# Mutating an antibody Fv against a DUF6980 protein

The target is a DUF6980 domain-containing protein from Alphaproteobacteria, and the sequence used here may be just one domain of it. The site is mostly helices and loops, with a little strand, and mixes charged side chains with nonpolar patches.

Target sequence: MTYHPKTRQFGIPVLDGGGSFIAIRHDPWSGRPLPADLRDRYFAEIEALGLDAAEDDLPEEFLSENWWLERGL

Starting Fv: VH: EVQLVESGAEVKKPGASVKVSCKASGYTFTDYPITWVRQAPGQGLEWMGWINPNSGRTNYAQRLQGRVTMTTDTSTSTAYMELRSLRSDDTAVYYCARNLTPPTPGYYDGKQPWGQGTLVTVSS VL: DIQMTQSPSSLSASVGDRVTITCRASQSVYKALNWYQQKPGKAPKLLISADNNLQSGVPSRFSGSGSGTDFTLTISSLQPDDFATYYCQQDFGTQWTFGQGTKLEIK

Co-folded model of the target and the binder:
């Protein structure tokens, strides 16, 4: 199982030599729900600042989990 | 059991300052920001700001910028909110609340704990 | 700041009624809209996060919907425990705001 803190994505790695993964919404061991995925929200917050995540320098909080942690998400 | 216990009610005069405490227990204090919200009698909720105890970073409501300071003491797992230059319209119940979601996935419980509220009365 | 306007400000309803409360943002907040319940003398309680995520222990008769600027909290069959004040709250960006509240009273 893999975890991507910046976008809060949980997954199971695909064994194909790339970085892809199968997204999950529940812990496969306990069966408990995981926190919601924030990938789309991440880009929406950046877009609302008038920034492009691929081309612009981002505020420091968007370089880690801080942008969602500090917003209480 | 996660608990946030706030300091007792206070009576202040205009121009004074107040510092409300919020003592946390039952979780790793530095993992979660603390948010402060107030509510004047008979009125709605007003967001005041948050503090991240791990980094010391804060974000304050624009209306309160310059009058509010939020701090933490990690050795006692306590968050503080100080409001200066008090006015009668600062009379309110002051709440602290912990974030819903931890940075580390193993601790997620789906709950947002709140303190019991601290009444601050500002009167001449 | 993004202003949040709730409608109605108050309403009376009977046990068993379907109740709808709306919240309008002055600009788009994506799906960054939460719903809180507050009873007299108590701290607020988070019911729904991020538009439609029902919180642990909240009855399934509560639901949220909407996106952008227009959001709705629905109680499908009102119970005695549901008489309270309800607040929407946006958390998009760095300046969070609450709606003014909707007081739900027994008819």
């Amino acid at each position: 199982m893999t975890y991507h803190p910046k976008t809060r994505q949980f997954g199971i790695p695909v064994l194909d030599g790339g970085g892809s993964f199968i997204a999950i919404r529940h812990d496969p061991w306990s069966g408990r729900p995981l926190p919601a995925d924030l990938r789309d929200r991440y880009f929406a917050e950046i877009e609302a600042l008038g920034l492009d995540a691929a081309e612009d320098d981002l505020p420091e909080e968007f370089l880690s989990e801080n942008w969602w942690l500090e917003r209480g998400l | 059991e996660v608990q946030l216990v706030e300091s007792g009610a206070e009576v202040k005069k205009p121009g004074a300052s107040v510092k409300v405490s919020c003592k946390a227990s039952g979780y790793t204090f530095t993992d979660y920001p603390i948010t402060w919200v107030r509510q004047a009698p008979g009125q709605g909720l007003e967001w005041m700001g948050w503090i991240n105890p791990n980094s010391g970073r804060t974000n304050y409501a624009q209306r309160l910028q310059g009058r509010v300071t939020m701090t933490t003491d990690t050795s006692t797992s306590t968050a503080y909110m100080e409001l200066r230059s008090l006015r009668s319209d600062d009379t309110a119940v002051y709440y602290c609340a912990r974030n819903l979601t931890p940075p580390t996935p193993g601790y997620y419980d789906g709950k947002q704990p709140w303190g019991q509220g601290t009444l601050v009365t500002v009167s001449s | 700041d993004i202003q949040m306007t709730q409608s109605p400000s108050s309403l009376s309803a009977s046990v068993g009624d379907r109740v709808t409360i709306t919240c309008r943002a002055s600009q788009s907040v994506y799906k960054a809209l939460n719903w809180y319940q507050q009873k007299p003398g108590k701290a607020p309680k988070l019911l729904i996060s991020a538009d439609n995520n029902l919180q642990s222990g909240v009855p399934s008769r509560f639901s949220g919907s909407g996106s952008g600027t227009d959001f709705t909290l629905t109680i499908s069959s009102l119970q005695p425990d549901d008489f309270a004040t309800y607040y929407c709250q946006q958390d998009f960006g760095t300046q969070w705001t609450f709606g003014q509240g909707t007081k739900l009273e027994i008819k």

All contacts and outcomes below are computed from predicted structures of the interface, not measured. Numbering runs sequentially along each chain, with no antibody scheme. Binder residues are tagged VH or VL, and untagged residues belong to the target.

At the start, VH W50, VH N52 and VH R57 gather around E70, while CDR-H3 reaches Y3, F10, L34, P35 and L69. VL covers the helix running through R41 and A48, where VL D91 forms a salt bridge with R41. Each round mutates the working design, meaning the best one so far.

## Round 1: A to D at VL position 32

Aspartate here is expected to hurt badly. VL A32, in CDR-L1, sits against R41, so an acid might look like a natural partner, but the mutant cannot be placed reliably on the target. One possibility is that the spot has room only for a small side chain.

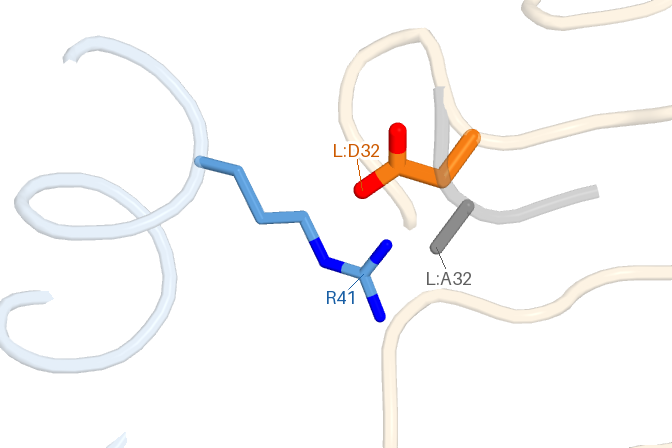
A to D at VL position 32 beside R41, with the old side chain gray, the new one orange and the target blue. These views use one predicted model apiece and draw its polar contacts as dashes; the description keeps to bonds found in a majority of the models.

## Round 2: A to L at VL position 32, F to Y at VL 92, G to D at VL 93, W to E at VL 96

With these mutations the modelled interface deteriorates sharply. Beforehand, VL A32 meets R41, VL F92 lies across A44, E45 and A48, the VL G93 backbone hydrogen bonds to E45 and R71, and VL W96 grazes R71 and G72. No dependable binding geometry emerges afterwards, so the blame cannot be divided.

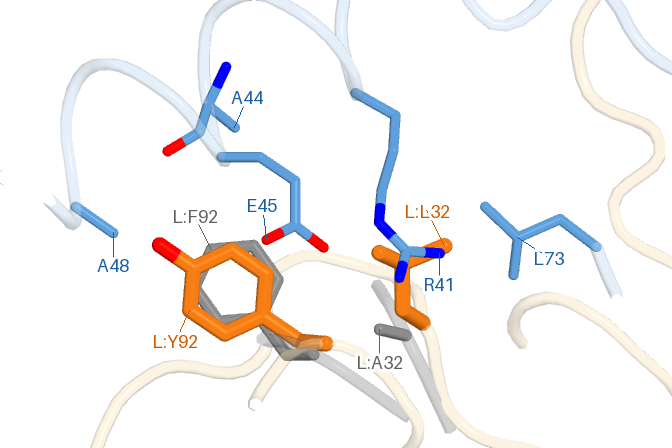
F to Y at VL position 92 and A to L at VL 32, overlaid on the earlier pose near R41, A44, E45 and A48.

## Round 3: D to W at VH position 31, R to Y at VH 57, T to L at VH 101, F to R at VL 92

This variant is predicted to bind far worse. VH D31 has no stable contact to lose, but VH R57 forms a salt bridge with E70, and VH T101 fits among R8, P35 and L73, hydrogen bonding to the L73 backbone. Losing those polar links or the VL F92 ring could matter, though the new arrangement is too uncertain to tell.

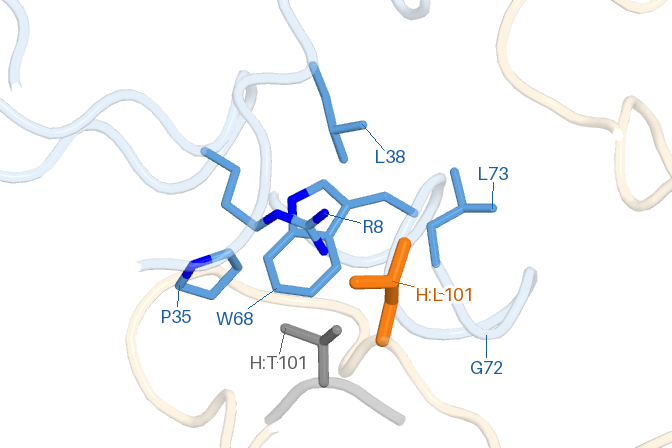
T to L at VH position 101, overlaid on the earlier pose near R8, P35 and L73.

## Round 4: Y to D at VH position 108

Replacing this CDR-H3 tyrosine with aspartate is predicted to be harmful. The ring rests on L34 and P35, a nonpolar surface that probably offers little to a short, charged side chain. The mutant's own contacts cannot be read with confidence.

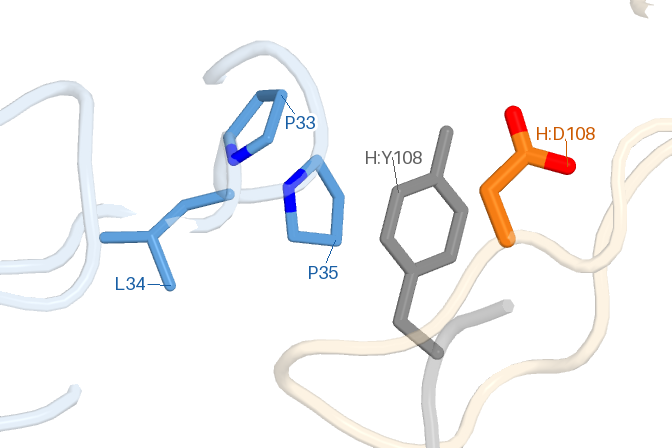
Y to D at VH position 108, with P33, L34 and P35.

## Round 5: F to K at VL position 92

Lysine at this CDR-L3 position is expected to hurt a great deal. Small side chains at A44 and A48 leave a shallow helix face for the phenylalanine to cover. Lysine could in principle pair with E45, but no convincing complex results, suggesting that the ring's coverage matters more.

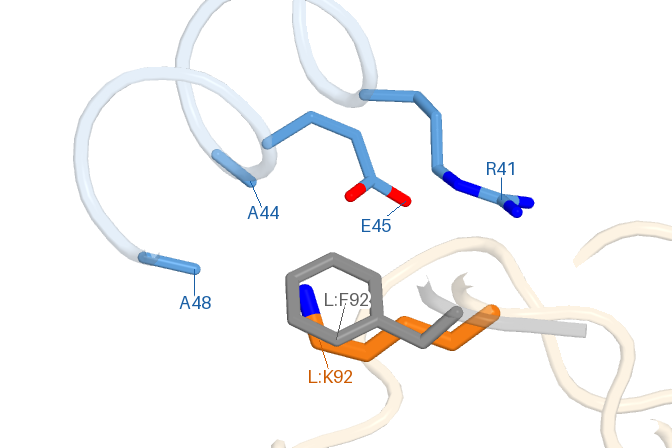
F to K at VL position 92, with R41, A44, E45 and A48.

## Round 6: T to D at VH position 101

The aspartate mutant is predicted to bind worse. Threonine contacts R8, which could favor an acid, but also the nonpolar P35 and L73. Burying a charge there may be costly, although the mutant's placement is unresolved.

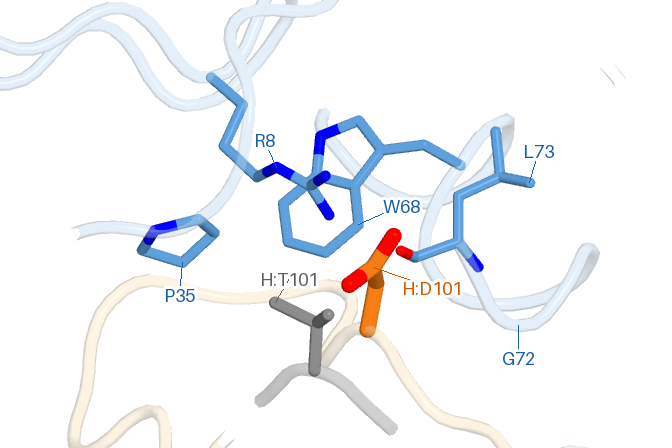
T to D at VH position 101, superimposed on the earlier pose near R8, P35 and L73.

## Round 7: P to E at VH position 33

Glutamate in this part of CDR-H1 is predicted to be very harmful. The proline only brushes L69 and E70, and the mutant has no trustworthy fit to inspect. Repulsion from E70 is a plausible cause. The starting Fv is still the working design.

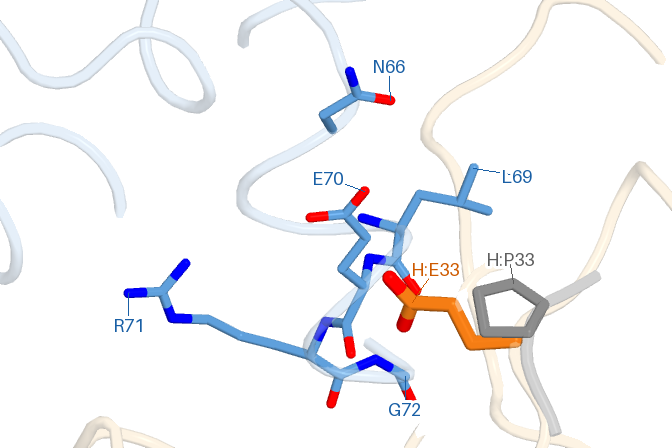
P to E at VH position 33, superimposed on the earlier pose near L69, E70 and G72.

## Round 8: G to E at VH position 106

Glutamate in this part of CDR-H3 is expected to help. The glycine has no lasting contact, whereas VH E106 lies against F10 and makes a backbone hydrogen bond to R32. The gain may come from added packing or a less flexible loop, and it arrives despite the loss of the salt bridge between VH R57 and E70. The mutation joins the working design.

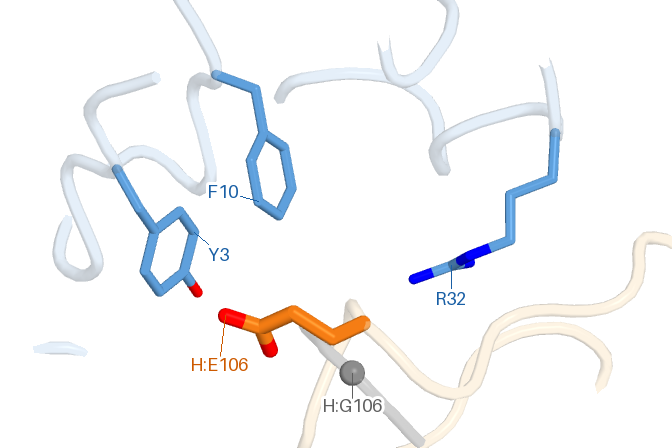
G to E at VH position 106, with Y3, F10 and R32.

## Round 9: P to N at VH position 33, P to V at VH 103, Y to M at VH 108, Y to W at VL 30

The modelled interface improves, and all four mutations are carried forward. VH N33 lightly touches G72, and VH V103 keeps the proline's contact with L69. VH M108 still covers L34 and P35, but trades the tyrosine's backbone hydrogen bond to R32 for a main-chain pairing with P33. The larger VL W30 ring spreads from A44 onto D40 and R41.

The whole Fv also shifts. VH P102 now meets P35 and VH Y107 hydrogen bonds to D27, while VL K31 loses a backbone bond to R41 and VL D91 leaves L73. This round alone cannot credit any one mutation.

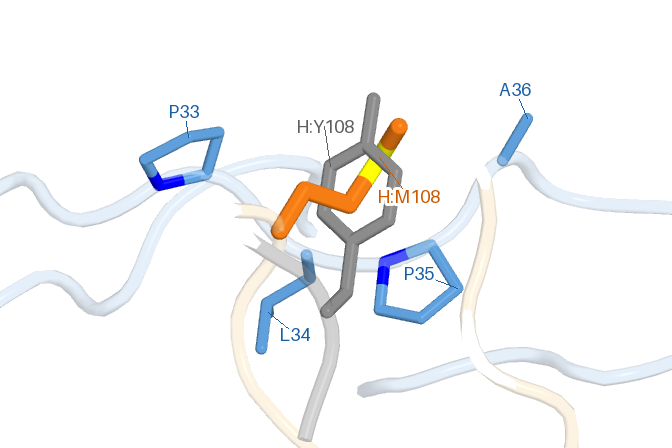
Y to M at VH position 108, with P33, L34, P35 and A36.

## Round 10: N to L at VH position 99, Y to E at VH 107, W to Y at VL 30, W to R at VL 96

Predicted binding is far worse with this set. VH L99 lacks the asparagine's hydrogen bond to the G72 backbone. VH E107 gains a bond to S30, but leaves L34 and puts an acid beside D27, the tyrosine's former partner. VL R96 keeps the bond to the R71 backbone while bringing positive charge near R41, and VL Y30 touches the same residues as the tryptophan. Like-charge repulsion is a likely contributor, though nothing isolates it.

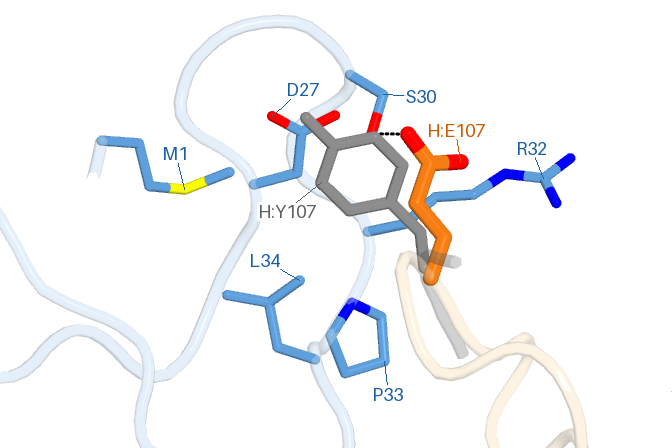
Y to E at VH position 107, with D27, S30, R32 and L34.

## Round 11: S to I at VH position 55, N to S at VH 99, M to D at VH 108, W to Y at VL 30

Together these are expected to hurt severely. VH S99 loses the bond to G72, and VH D108 keeps its backbone pairing with P33 but no longer covers L34 and P35. VH I55 stays clear of the target, as the serine does, and VL Y30 retains the helix contacts. The lost bond and packing are the most visible suspects.

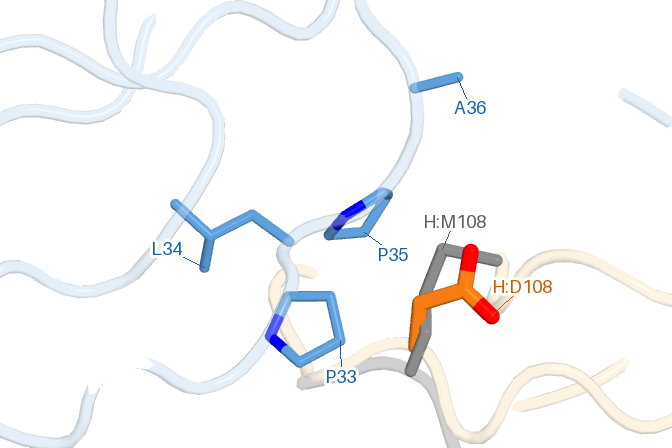
M to D at VH position 108, with P33, L34, P35 and A36.

## Round 12: Y to W at VH position 107

With tryptophan here, the modelled interface deteriorates. The new ring still leans on D27 and R32, but the hydrogen bond to D27 and the L34 contact disappear. Being aromatic is apparently not enough, and the tyrosine hydroxyl is probably better placed to meet the acid.

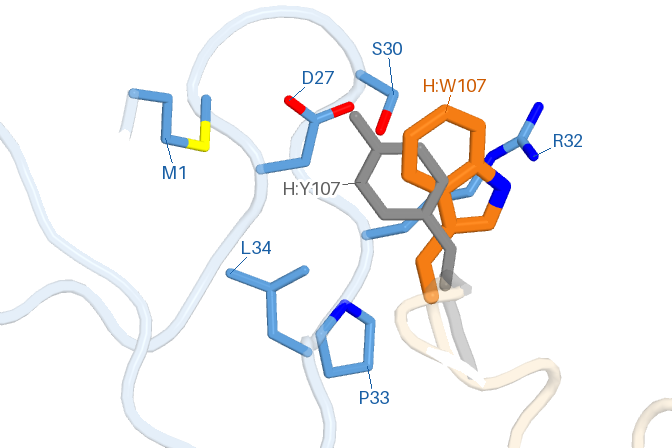
Y to W at VH position 107, with D27, R32 and L34.

## Round 13: W to Y at VH position 50

Tyrosine at this CDR-H2 position is predicted to be harmful. It contacts E70, R71 and G72 just as tryptophan does, and even adds hydrogen bonds to their backbone. The contacts do not explain the result, so be wary of treating extra hydrogen bonds as an automatic gain.

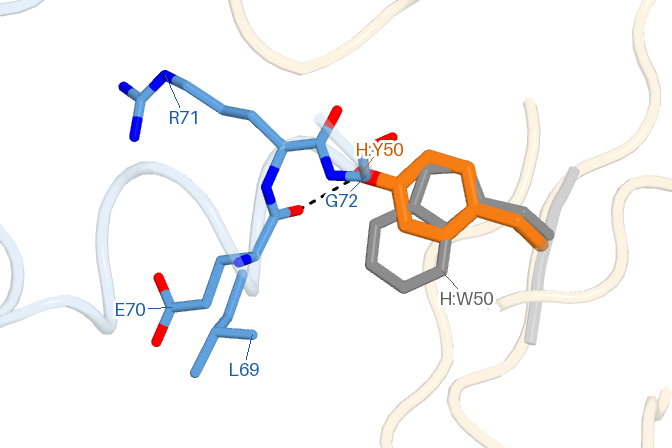
W to Y at VH position 50, with L69, E70, R71 and G72.

## Round 14: N to Q at VH position 33, V to I at VH 103, W to F at VL 30, G to Y at VL 93

This combination is predicted to bind worse. VH Q33 reaches the L69 backbone with a hydrogen bond and settles on G72, while VH I103 and VL F30 preserve their predecessors' contacts. VL Y93 gives up the glycine's backbone bond to E45 and only skims R71. That loss may outweigh gains elsewhere, such as VL D91 returning to L73, but the mutations cannot be separated here.

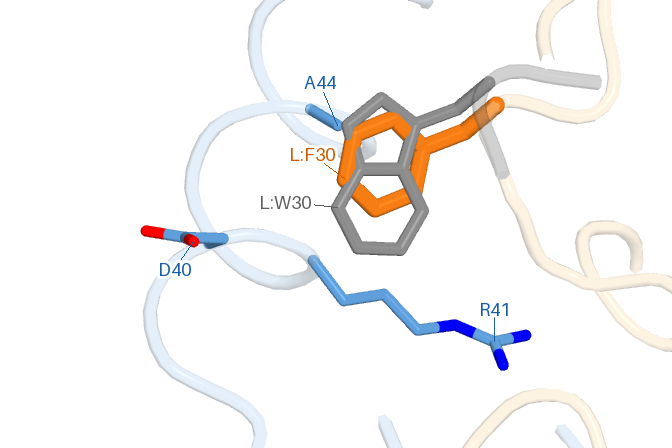
W to F at VL position 30, with D40, R41 and A44.

## Round 15: T to D at VH position 101, E to V at VH 106, M to D at VH 108, W to Y at VL 30

The modelled interface deteriorates greatly. VH D101 exchanges contact with P35 for a salt bridge to R8. The other positions keep their partners: VH V106 grazes P35, VH D108 meets P33 through P35, and VL Y30 lies on the helix. The contacts show no clear cause, though the cost of stripping water from acids near a nonpolar patch would fit rounds 4 and 6.

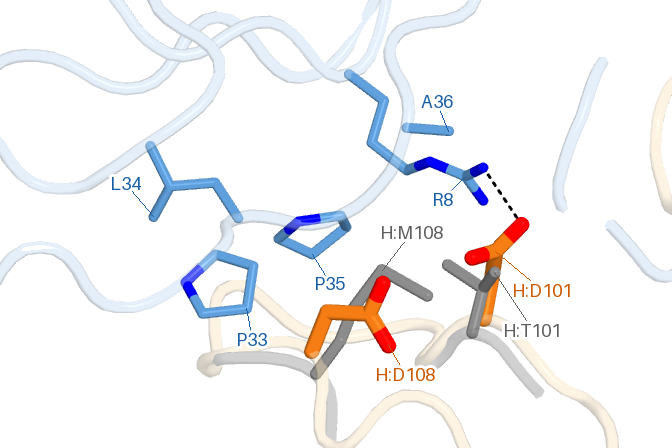
M to D at VH position 108 and T to D at VH 101, with R8, P33, L34 and P35.

## Round 16: S to I at VH position 55

Isoleucine alone is predicted to be harmless, but brings no benefit and is not kept. Neither side chain engages the target steadily. The contacts of VH V103 with L69 and VL D51 with A36 drop out, so their loss in other variants probably explains little by itself.

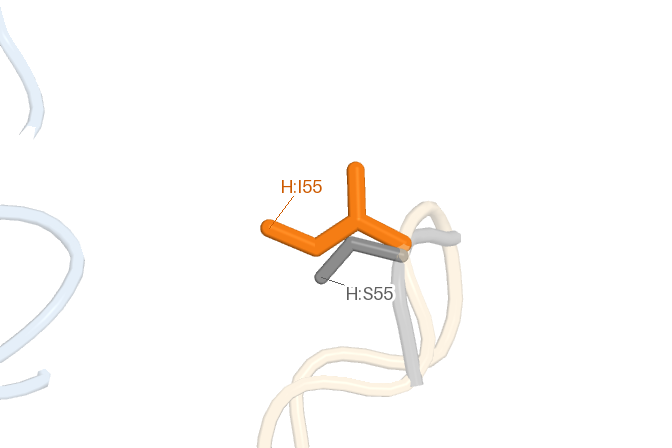
S to I at VH position 55, with no target residue near enough to draw.

## Round 17: V to P at VH position 103

Restoring the original proline is expected to hurt substantially. Both residues touch L69, but elsewhere VL W96 loses its bond to the R71 backbone and VL D51 leaves A36. Proline restricts the backbone and may not suit the loop arrangement adopted in round 9. Whatever the cause, the comparison favors valine in this background.

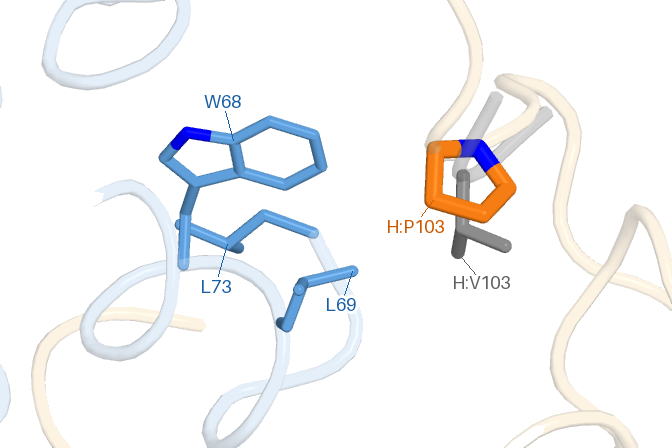
V to P at VH position 103, with W68, L69 and L73.

## Round 18: G to Y at VL position 93

The tyrosine mutant is predicted to bind worse. The glycine's backbone bond to E45 is lost and the ring finds no steady partner, although VL F92 gains a backbone bond to R41. As round 14 also suggests, this part of CDR-L3 may need glycine's small size or flexibility.

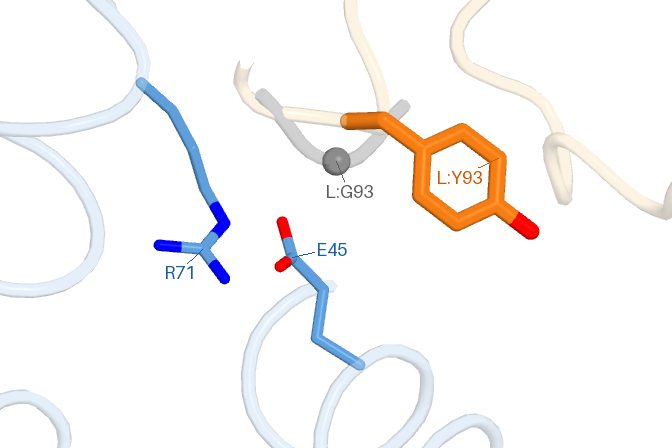
G to Y at VL position 93, with E45 and R71.

## The final design

The best design is the one from round 9. It carries P to N at VH position 33, P to V at VH 103, G to E at VH 106, Y to M at VH 108 and Y to W at VL 30. It is predicted to bind far better than the start, with moderate confidence in the modelled interface.

Final Fv: VH: EVQLVESGAEVKKPGASVKVSCKASGYTFTDYNITWVRQAPGQGLEWMGWINPNSGRTNYAQRLQGRVTMTTDTSTSTAYMELRSLRSDDTAVYYCARNLTPVTPEYMDGKQPWGQGTLVTVSS VL: DIQMTQSPSSLSASVGDRVTITCRASQSVWKALNWYQQKPGKAPKLLISADNNLQSGVPSRFSGSGSGTDFTLTISSLQPDDFATYYCQQDFGTQWTFGQGTKLEIK

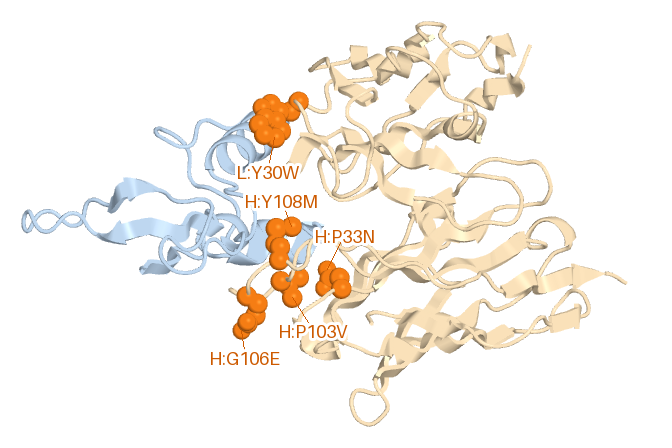
The final complex, with the target pale blue, the binder pale orange and side chains that differ from the start as orange spheres.

## What this target wants from a binder

On the helix from D40 to A48, the predictions favor aromatic cover from VL W30 and VL F92, with VL D91 pairing with R41. They also favor small residues nearby: alanine at VL 32 and glycine at VL 93, whose backbone reaches E45. The case for tryptophan over other rings at VL 30 rests only on combined mutations.

Around L34 and P35, they favor uncharged side chains such as VH T101 and VH M108, with VH Y107 hydrogen bonding to D27 and VH P105 against Y3 and F10. Glutamate is preferred to glycine at VH 106, although its direct contact is slight in the final model. Along L69 to G72, VH W50 and VH V103 supply packing, while VH N99 and VL W96 bond to the target backbone.

The predictions argue against acids at VH 33, 101 and 108 or VL 32, lysine at VL 92, and a return to proline at VH 103. Like charges beside D27 or R41 also look risky. Above all, they discourage giving up a well-packed residue just because an opposite charge lies nearby on the target.